Interviewer: What surface does this 64-residue minibinder cover on its target, a CYTH domain-containing protein from Myxococcia?

Designer: Its two helices lie across a largely hydrophobic patch of strands, loops and an adjoining helix. All structures and binding outcomes here are computed, not measured.

Interviewer: The target sequence is MGTEIERKFLVDVARLPREALREGSRFVQGYLSLSPTVRVRVSERPGLPTEAWITVKGPGGLMRAEYEYAIPVEDARAMVLLCVASLRKTRFRVLVGDHVWDLDQYHDRYEGLWIAEIELDEPDEDFTRPPWITDEVTDDPAYTNAAIALGSLPTPTR

The starting binder is SEELEEKYEETLRQLIEVFGRLIERAYEQSKDPEEARRVIDFLARGLPAALEAKKEEFEELARQ

A model of the two together, with the target as the first chain:
Amino acid sequence: MGTEIERKFLVDVARLPREALREGSRFVQGYLSLSPTVRVRVSERPGLPTEAWITVKGPGGLMRAEYEYAIPVEDARAMVLLCVASLRKTRFRVLVGDHVWDLDQYHDRYEGLWIAEIELDEPDEDFTRPPWITDEVTDDPAYTNAAIALGSLPTPTR
Amino acid sequence: SEELEEKYEETLRQLIEVFGRLIERAYEQSKDPEEARRVIDFLARGLPAALEAKKEEFEELARQ
Repeated sequence: MGTEIERKFLVDVARLPREALREGSRFVQGYLSLSPTVRVRVSERPGLPTEAWITVKGPGGLMRAEYEYAIPVEDARAMVLLCVASLRKTRFRVLVGDHVWDLDQYHDRYEGLWIAEIELDEPDEDFTRPPWITDEVTDDPAYTNAAIALGSLPTPTR
Repeated sequence: SEELEEKYEETLRQLIEVFGRLIERAYEQSKDPEEARRVIDFLARGLPAALEAKKEEFEELARQ
């Protein structure tokens, strides 16, 4: 585990390629603590064993210390019940150029919200921009997974 | 109410127990002593934050 360098973008869903939406992982993700982040995640993918992880993140935005380790699934499910905030999302991994993107589809309260994330080795690393990303929201506190879990992001007016 | 207070106290007890186990696992699974120390420091600071968040949740429920 180590330092995380991550950028986030909103998504134009109409431009997503259908093949990118295969074999997603379903996450239930809860926060025991928001700052510092102590997060539990249960991950399900069809045909694979369920996994669970604890993630501990330091302070920061673009560059954050991140530590992650596996825990028993039954422990994780019990921990989710203790969390102050939780979310459900489906994650797809999409290769674009030399980078794998995490394409997240949010559920429940934020059904219809998609966020694309790319992890970088350096803060100013170049990457191929897929045609389906739009506004960058890396530094917008409303689009953190913690804020989404709390329900703090305003829902779009139709 | 006495039922709400009892539930709150049990939740706090469970949080303390969970964070204790997480600290122990960090000791066991970290790659080197410096990583272990950093993870444990964050977990140790996370516990008061978790307790405070639950206190606020409990206080909101009590106002309803």

Call the best design so far the template. Binder K54, in helix 2, hydrogen-bonds to the backbone of target L82 and C83 and rests against L82 and V84. Is the K54->Y mutant a poorer binder?

Designer: Yes, far poorer in the prediction, with no reliable bound structure. Tyrosine probably cannot reproduce lysine's flexible reach to that backbone.

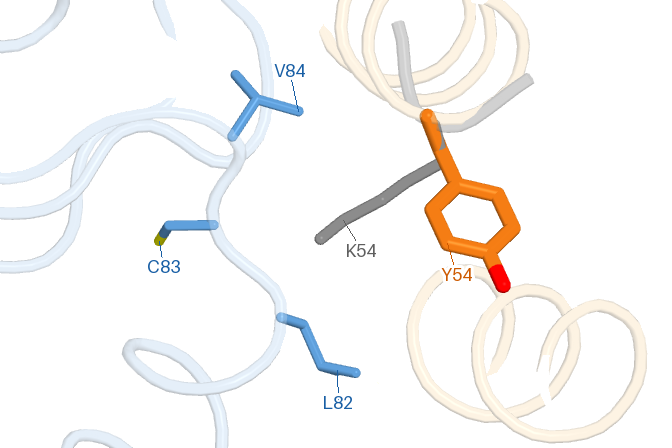
K54->Y overlaid on the earlier pose near target L82, C83 and V84, with the old side chain gray, the new one orange and target residues blue. Only one of the repeated predictions is pictured each time, with dashes for its possible hydrogen bonds; the text counts only contacts that most of the models share.

Interviewer: Consider T11->Y with R38->E. In helix 1, T11 grazes target L82; in helix 2, R38 touches and hydrogen-bonds to target Y67. Does the pair raise, lower or preserve binding?

Designer: It lowers predicted binding. E38 keeps the Y67 contacts, and Y11 meets L82 and bonds to its backbone, but binder K54 loses its hold on L82 and C83. Tyrosine may displace the lysine, though neither substitution is tested alone.

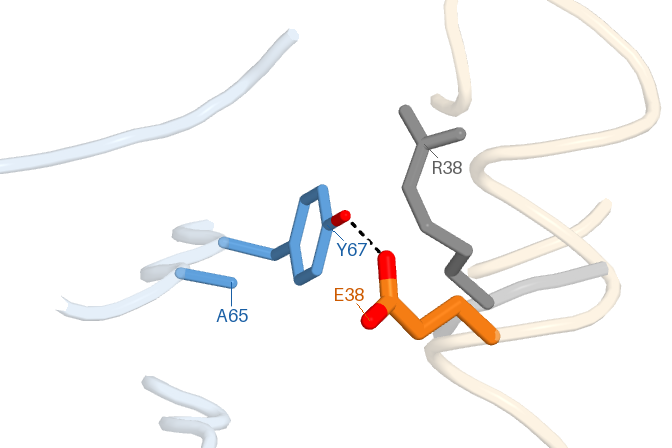
R38->E beside target A65 and Y67.

Interviewer: Classify the effect of V39->A with E56->R, both in helix 2. V39 sits against target Y67, while E56 has no lasting contact.

Designer: Predicted binding increases, and this becomes the template. A39 touches target Y69 as well as Y67, while R56 makes no stable contact either. A smaller side chain may let the tyrosines settle closer, but the charge reversal could also contribute.

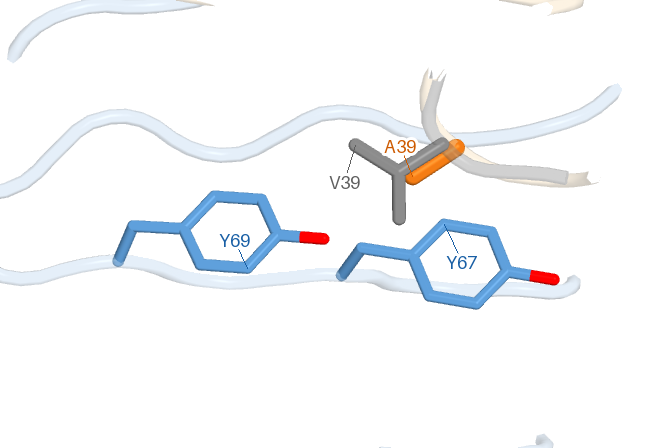
V39->A beside target Y67 and Y69.

Interviewer: V18, in helix 1, leans on target M79. Does V18->A make it bind better?

Designer: Yes, modelled binding goes up, so A18 joins the template. It still touches M79, binder R21 gains a salt bridge to target D75, and binder E35 bonds to target Y69, although contacts from binder R25 to Y69 and binder F42 to target P36 disappear. Less bulk perhaps lets helix 1 seat more comfortably.

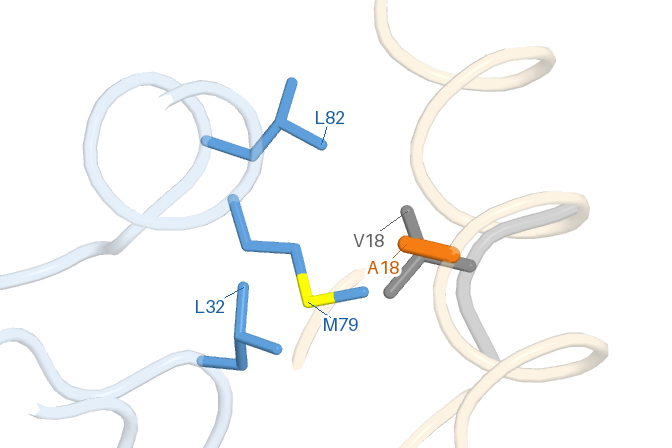
V18->A among target L32, M79 and L82.

Interviewer: A50, in helix 2, only brushes target L32. Does A50->Y give better affinity than the template has?

Designer: No, expected affinity is far poorer, and no dependable pose emerges. The light contact may reflect a gap too narrow for a ring.

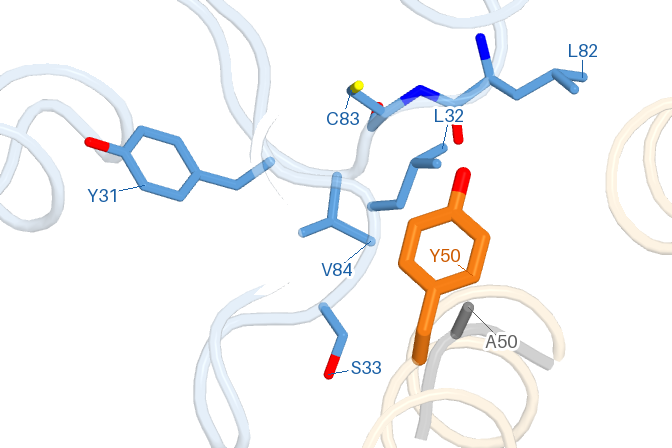
A50->Y overlaid on the earlier pose near target L32, S33 and L82.

Interviewer: In the template, K54 touches target L82 and bonds to its backbone. Would you keep or drop K54->L?

Designer: Drop it; predicted binding suffers badly, and the placement becomes uncertain. Leucine offers hydrophobic surface but no side-chain hydrogen bond. Together with the tyrosine result, that suggests lysine's long reach and amino group matter.

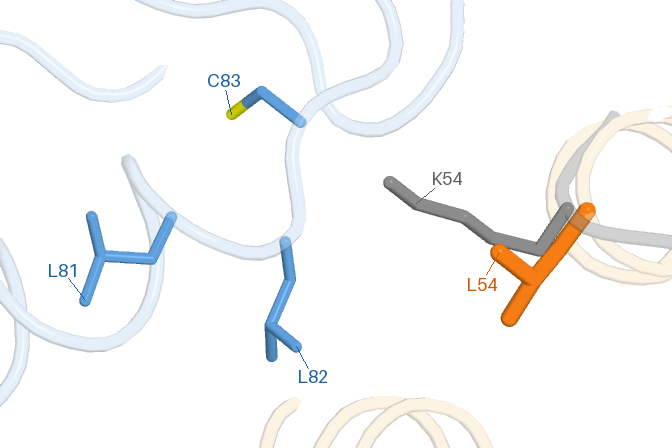
K54->L overlaid on the earlier pose near target L81, L82 and C83.

Interviewer: Now A18->M with K54->F, at the positions touching target M79 and L82 respectively. Is this mutant a poorer binder?

Designer: Yes, much poorer as modelled, with no convincing pose. Losing the lysine could suffice, given its other replacements, so this says little about methionine at 18.

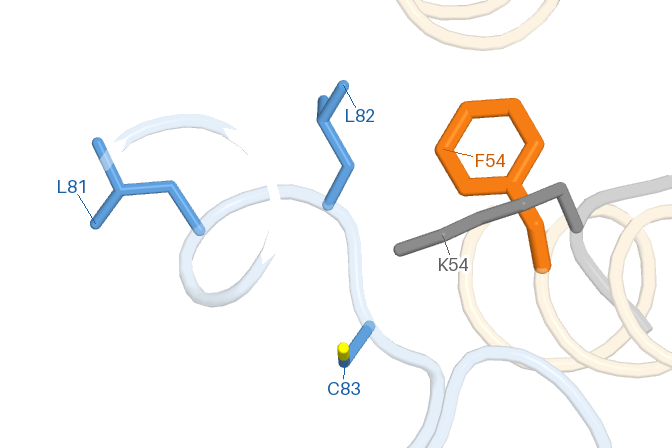
K54->F beside target L81, L82 and C83.

Interviewer: Consider A49->L in helix 2, where alanine skims target S33 and S35. Which way does binding go?

Designer: Sharply down, in the prediction. L49 contacts target V56 instead, while binder Q29 loses target A70 and binder F42 loses target A65. The larger side chain seems to force a different seating.

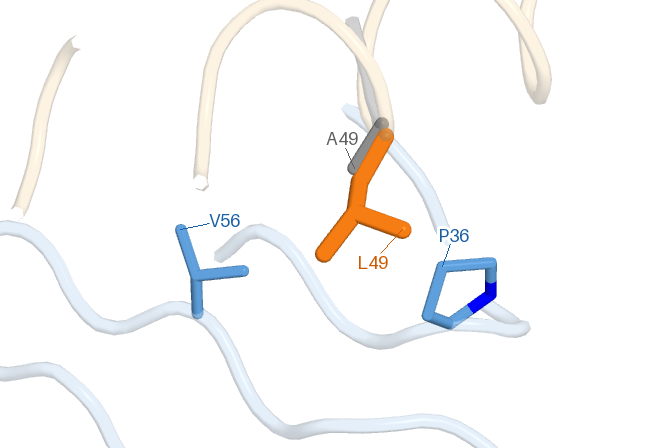
A49->L near target P36 and V56, with the old binder overlaid on the new pose.

Interviewer: How would you classify A50->V, back at that light contact with target L32?

Designer: As a large decrease in computed binding, without a trustworthy pose. Since both valine and tyrosine fare badly, there is probably little room beyond alanine's methyl group.

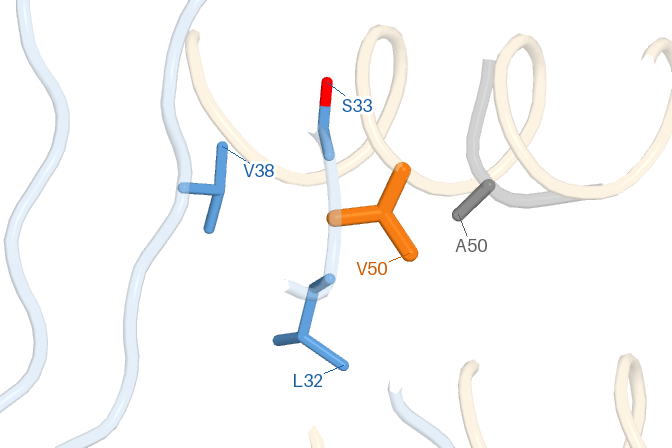
A50->V beside target L32, S33 and V38.

Interviewer: G46, in helix 2, lies lightly against target S33 and P36. Does G46->S improve binding?

Designer: No, it is predicted to bind far worse, and its position is unresolved. Glycine likely allows a close approach that even serine obstructs.

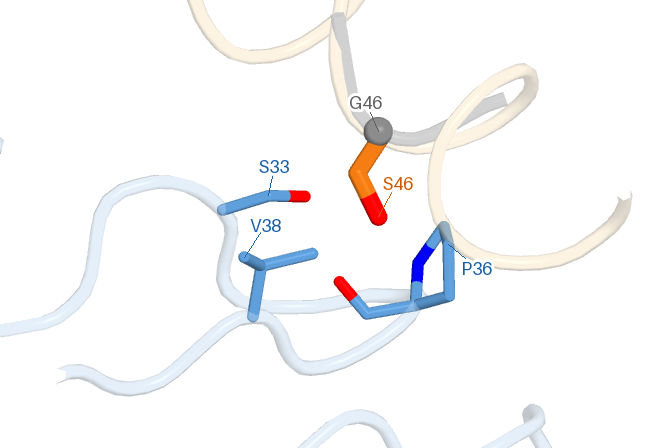
G46->S overlaid on the earlier pose near target S33, P36 and V38.

Interviewer: A53, further along that helix, was against target V84 at the start. Does A53->W give better affinity?

Designer: No, much poorer predicted affinity. W53 finds no lasting contact, and binder E35 loses its bond to target Y69, though binder L22 gains target I71. The bulky ring may shift the binder rather than fill a pocket.

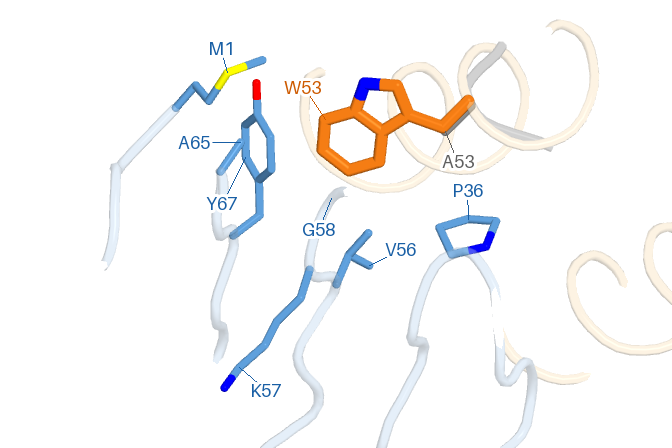
A53->W with the old binder overlaid on the new pose, showing target residues including P36, V56 and Y67.

Interviewer: F19, in helix 1, nestles against target L32 and V38. E35, in helix 2, touches target Y67 and bonds to Y69. Keep or drop F19->Y with E35->R?

Designer: Drop it; modelled binding suffers. Y19 keeps the same neighbors, and R35 retains Y67 but bonds to the backbone of target E66 instead of to Y69. Binder S30 also loses its Y69 bond, and binder F42 loses target A65. Either those losses or a hydroxyl in a hydrophobic spot could be responsible.

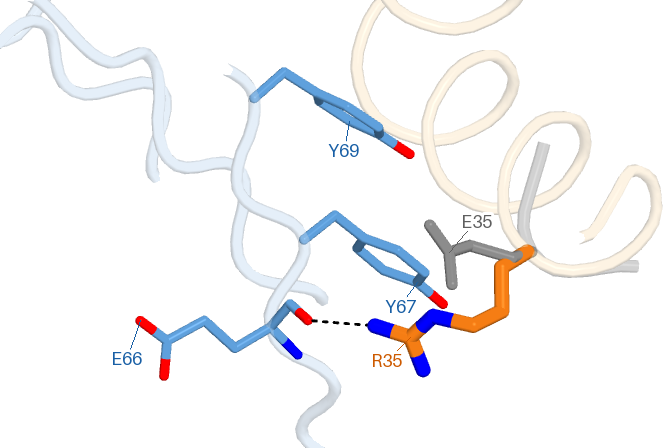
E35->R beside target E66, Y67 and Y69.

Interviewer: In helix 1, Q14 touches target L82, and L22 fits against target I54 and M79. Is the mutant with Q14->E and L22->F a poorer binder?

Designer: Yes, far poorer by prediction, with no credible pose. Phenylalanine might overfill the site, or the new charge might sit badly beside L82; the pair cannot tell us which.

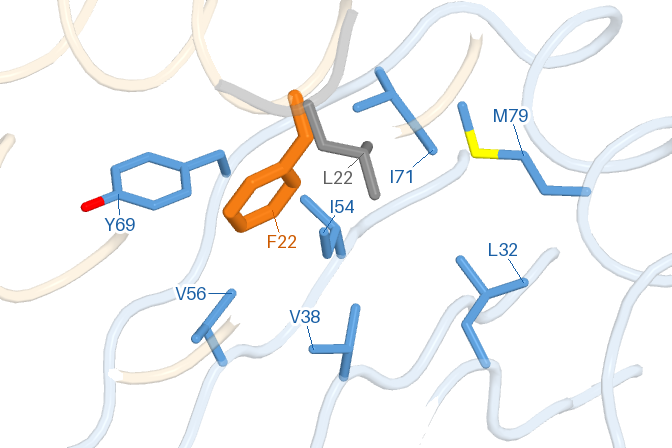
L22->F overlaid on the earlier pose among target residues including I54, Y69 and M79.

Interviewer: Consider R45->E in helix 2, where arginine lies against target P36. What happens to binding?

Designer: Predicted binding is about the same, so the template stays. E45 still touches P36, although binder E35 loses its bond to target Y69. The proline contact probably depends more on the side chain's carbons than on its charge.

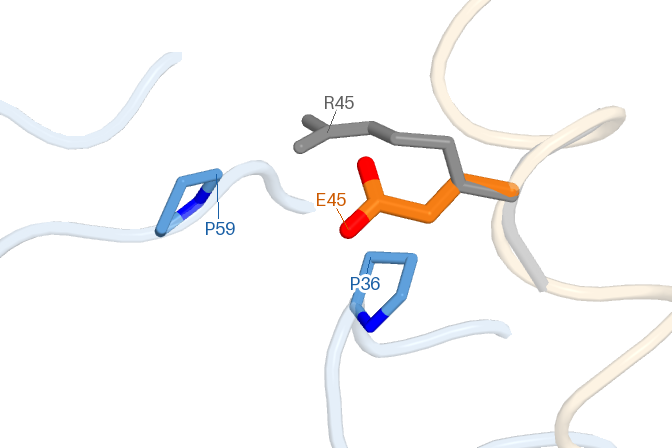
R45->E beside target P36 and P59.

Interviewer: Classify F19->A with R25->K. F19 contacts target L32 and V38, while R25, also in helix 1, touches target I71 and bonds to the backbone of target A70.

Designer: Computed binding decreases greatly, and no pose is well supported. Removing the ring plausibly leaves a hydrophobic cavity, but lysine may also fail to replace arginine's bond.

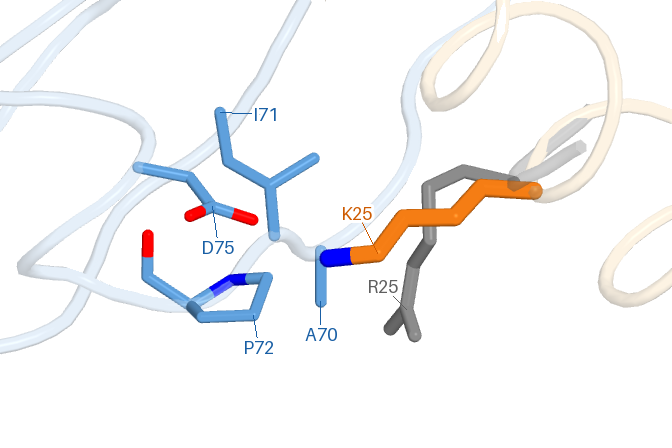
R25->K overlaid on the earlier pose near target A70, I71, P72 and D75.

Interviewer: F42, in helix 2, spreads over target V56, K57, G58, P59, A65 and Y67. Does F42->S make it bind better?

Designer: No, it is expected to bind far worse, with no settled pose. Small, polar serine presumably cannot cover the surface that the ring does.

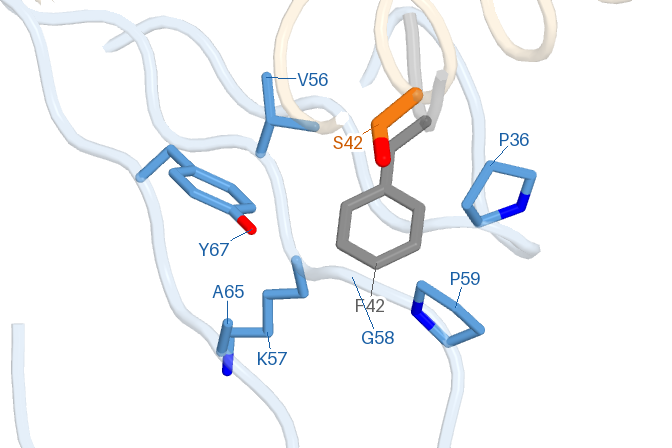
F42->S among target residues including V56, G58, P59 and Y67.

Interviewer: Which design comes out best overall?

Designer: The one carrying V18->A, V39->A and E56->R. It has a confidently modelled interface and better predicted binding than the start. Its sequence is SEELEEKYEETLRQLIEAFGRLIERAYEQSKDPEEARRAIDFLARGLPAALEAKKREFEELARQ

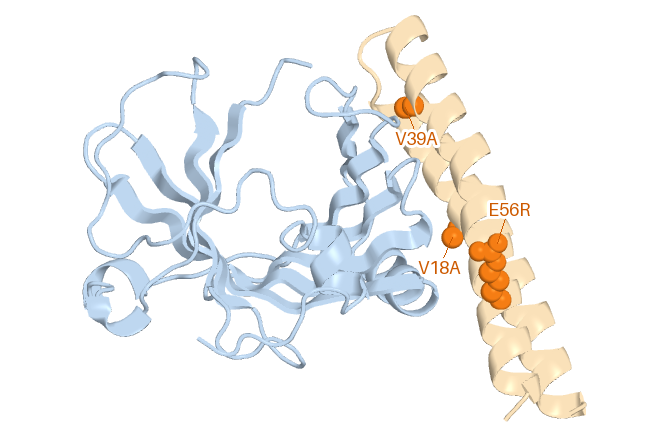
The final complex, with the target pale blue, the binder pale orange and side chains that differ from the start as orange spheres.

Interviewer: So what does this target want from a binder?

Designer: The predictions favor a broad hydrophobic side chain at binder 42, as phenylalanine provides over target V56 to P59 and Y67, and lysine at 54, reaching the backbone of target L82. Binder F19, L22 and L43 supply hydrophobic packing across target L32, V38, I54, V56 and M79, though their individual importance is not isolated. Polar contacts line the edge: binder R21 with target D75, binder R25 and Q29 with target A70, and binder S30 and E35 with target Y69.

Elsewhere they favor small side chains on the binder: glycine at 46 and alanine at 18, 49, 50 and 53, probably also at 39. Position 45 tolerates either charge. Avoid shrinking F42, trading K54 for a hydrophobic or aromatic residue, or adding bulk where helix 2 runs close to the target, since a light contact there need not mean spare room.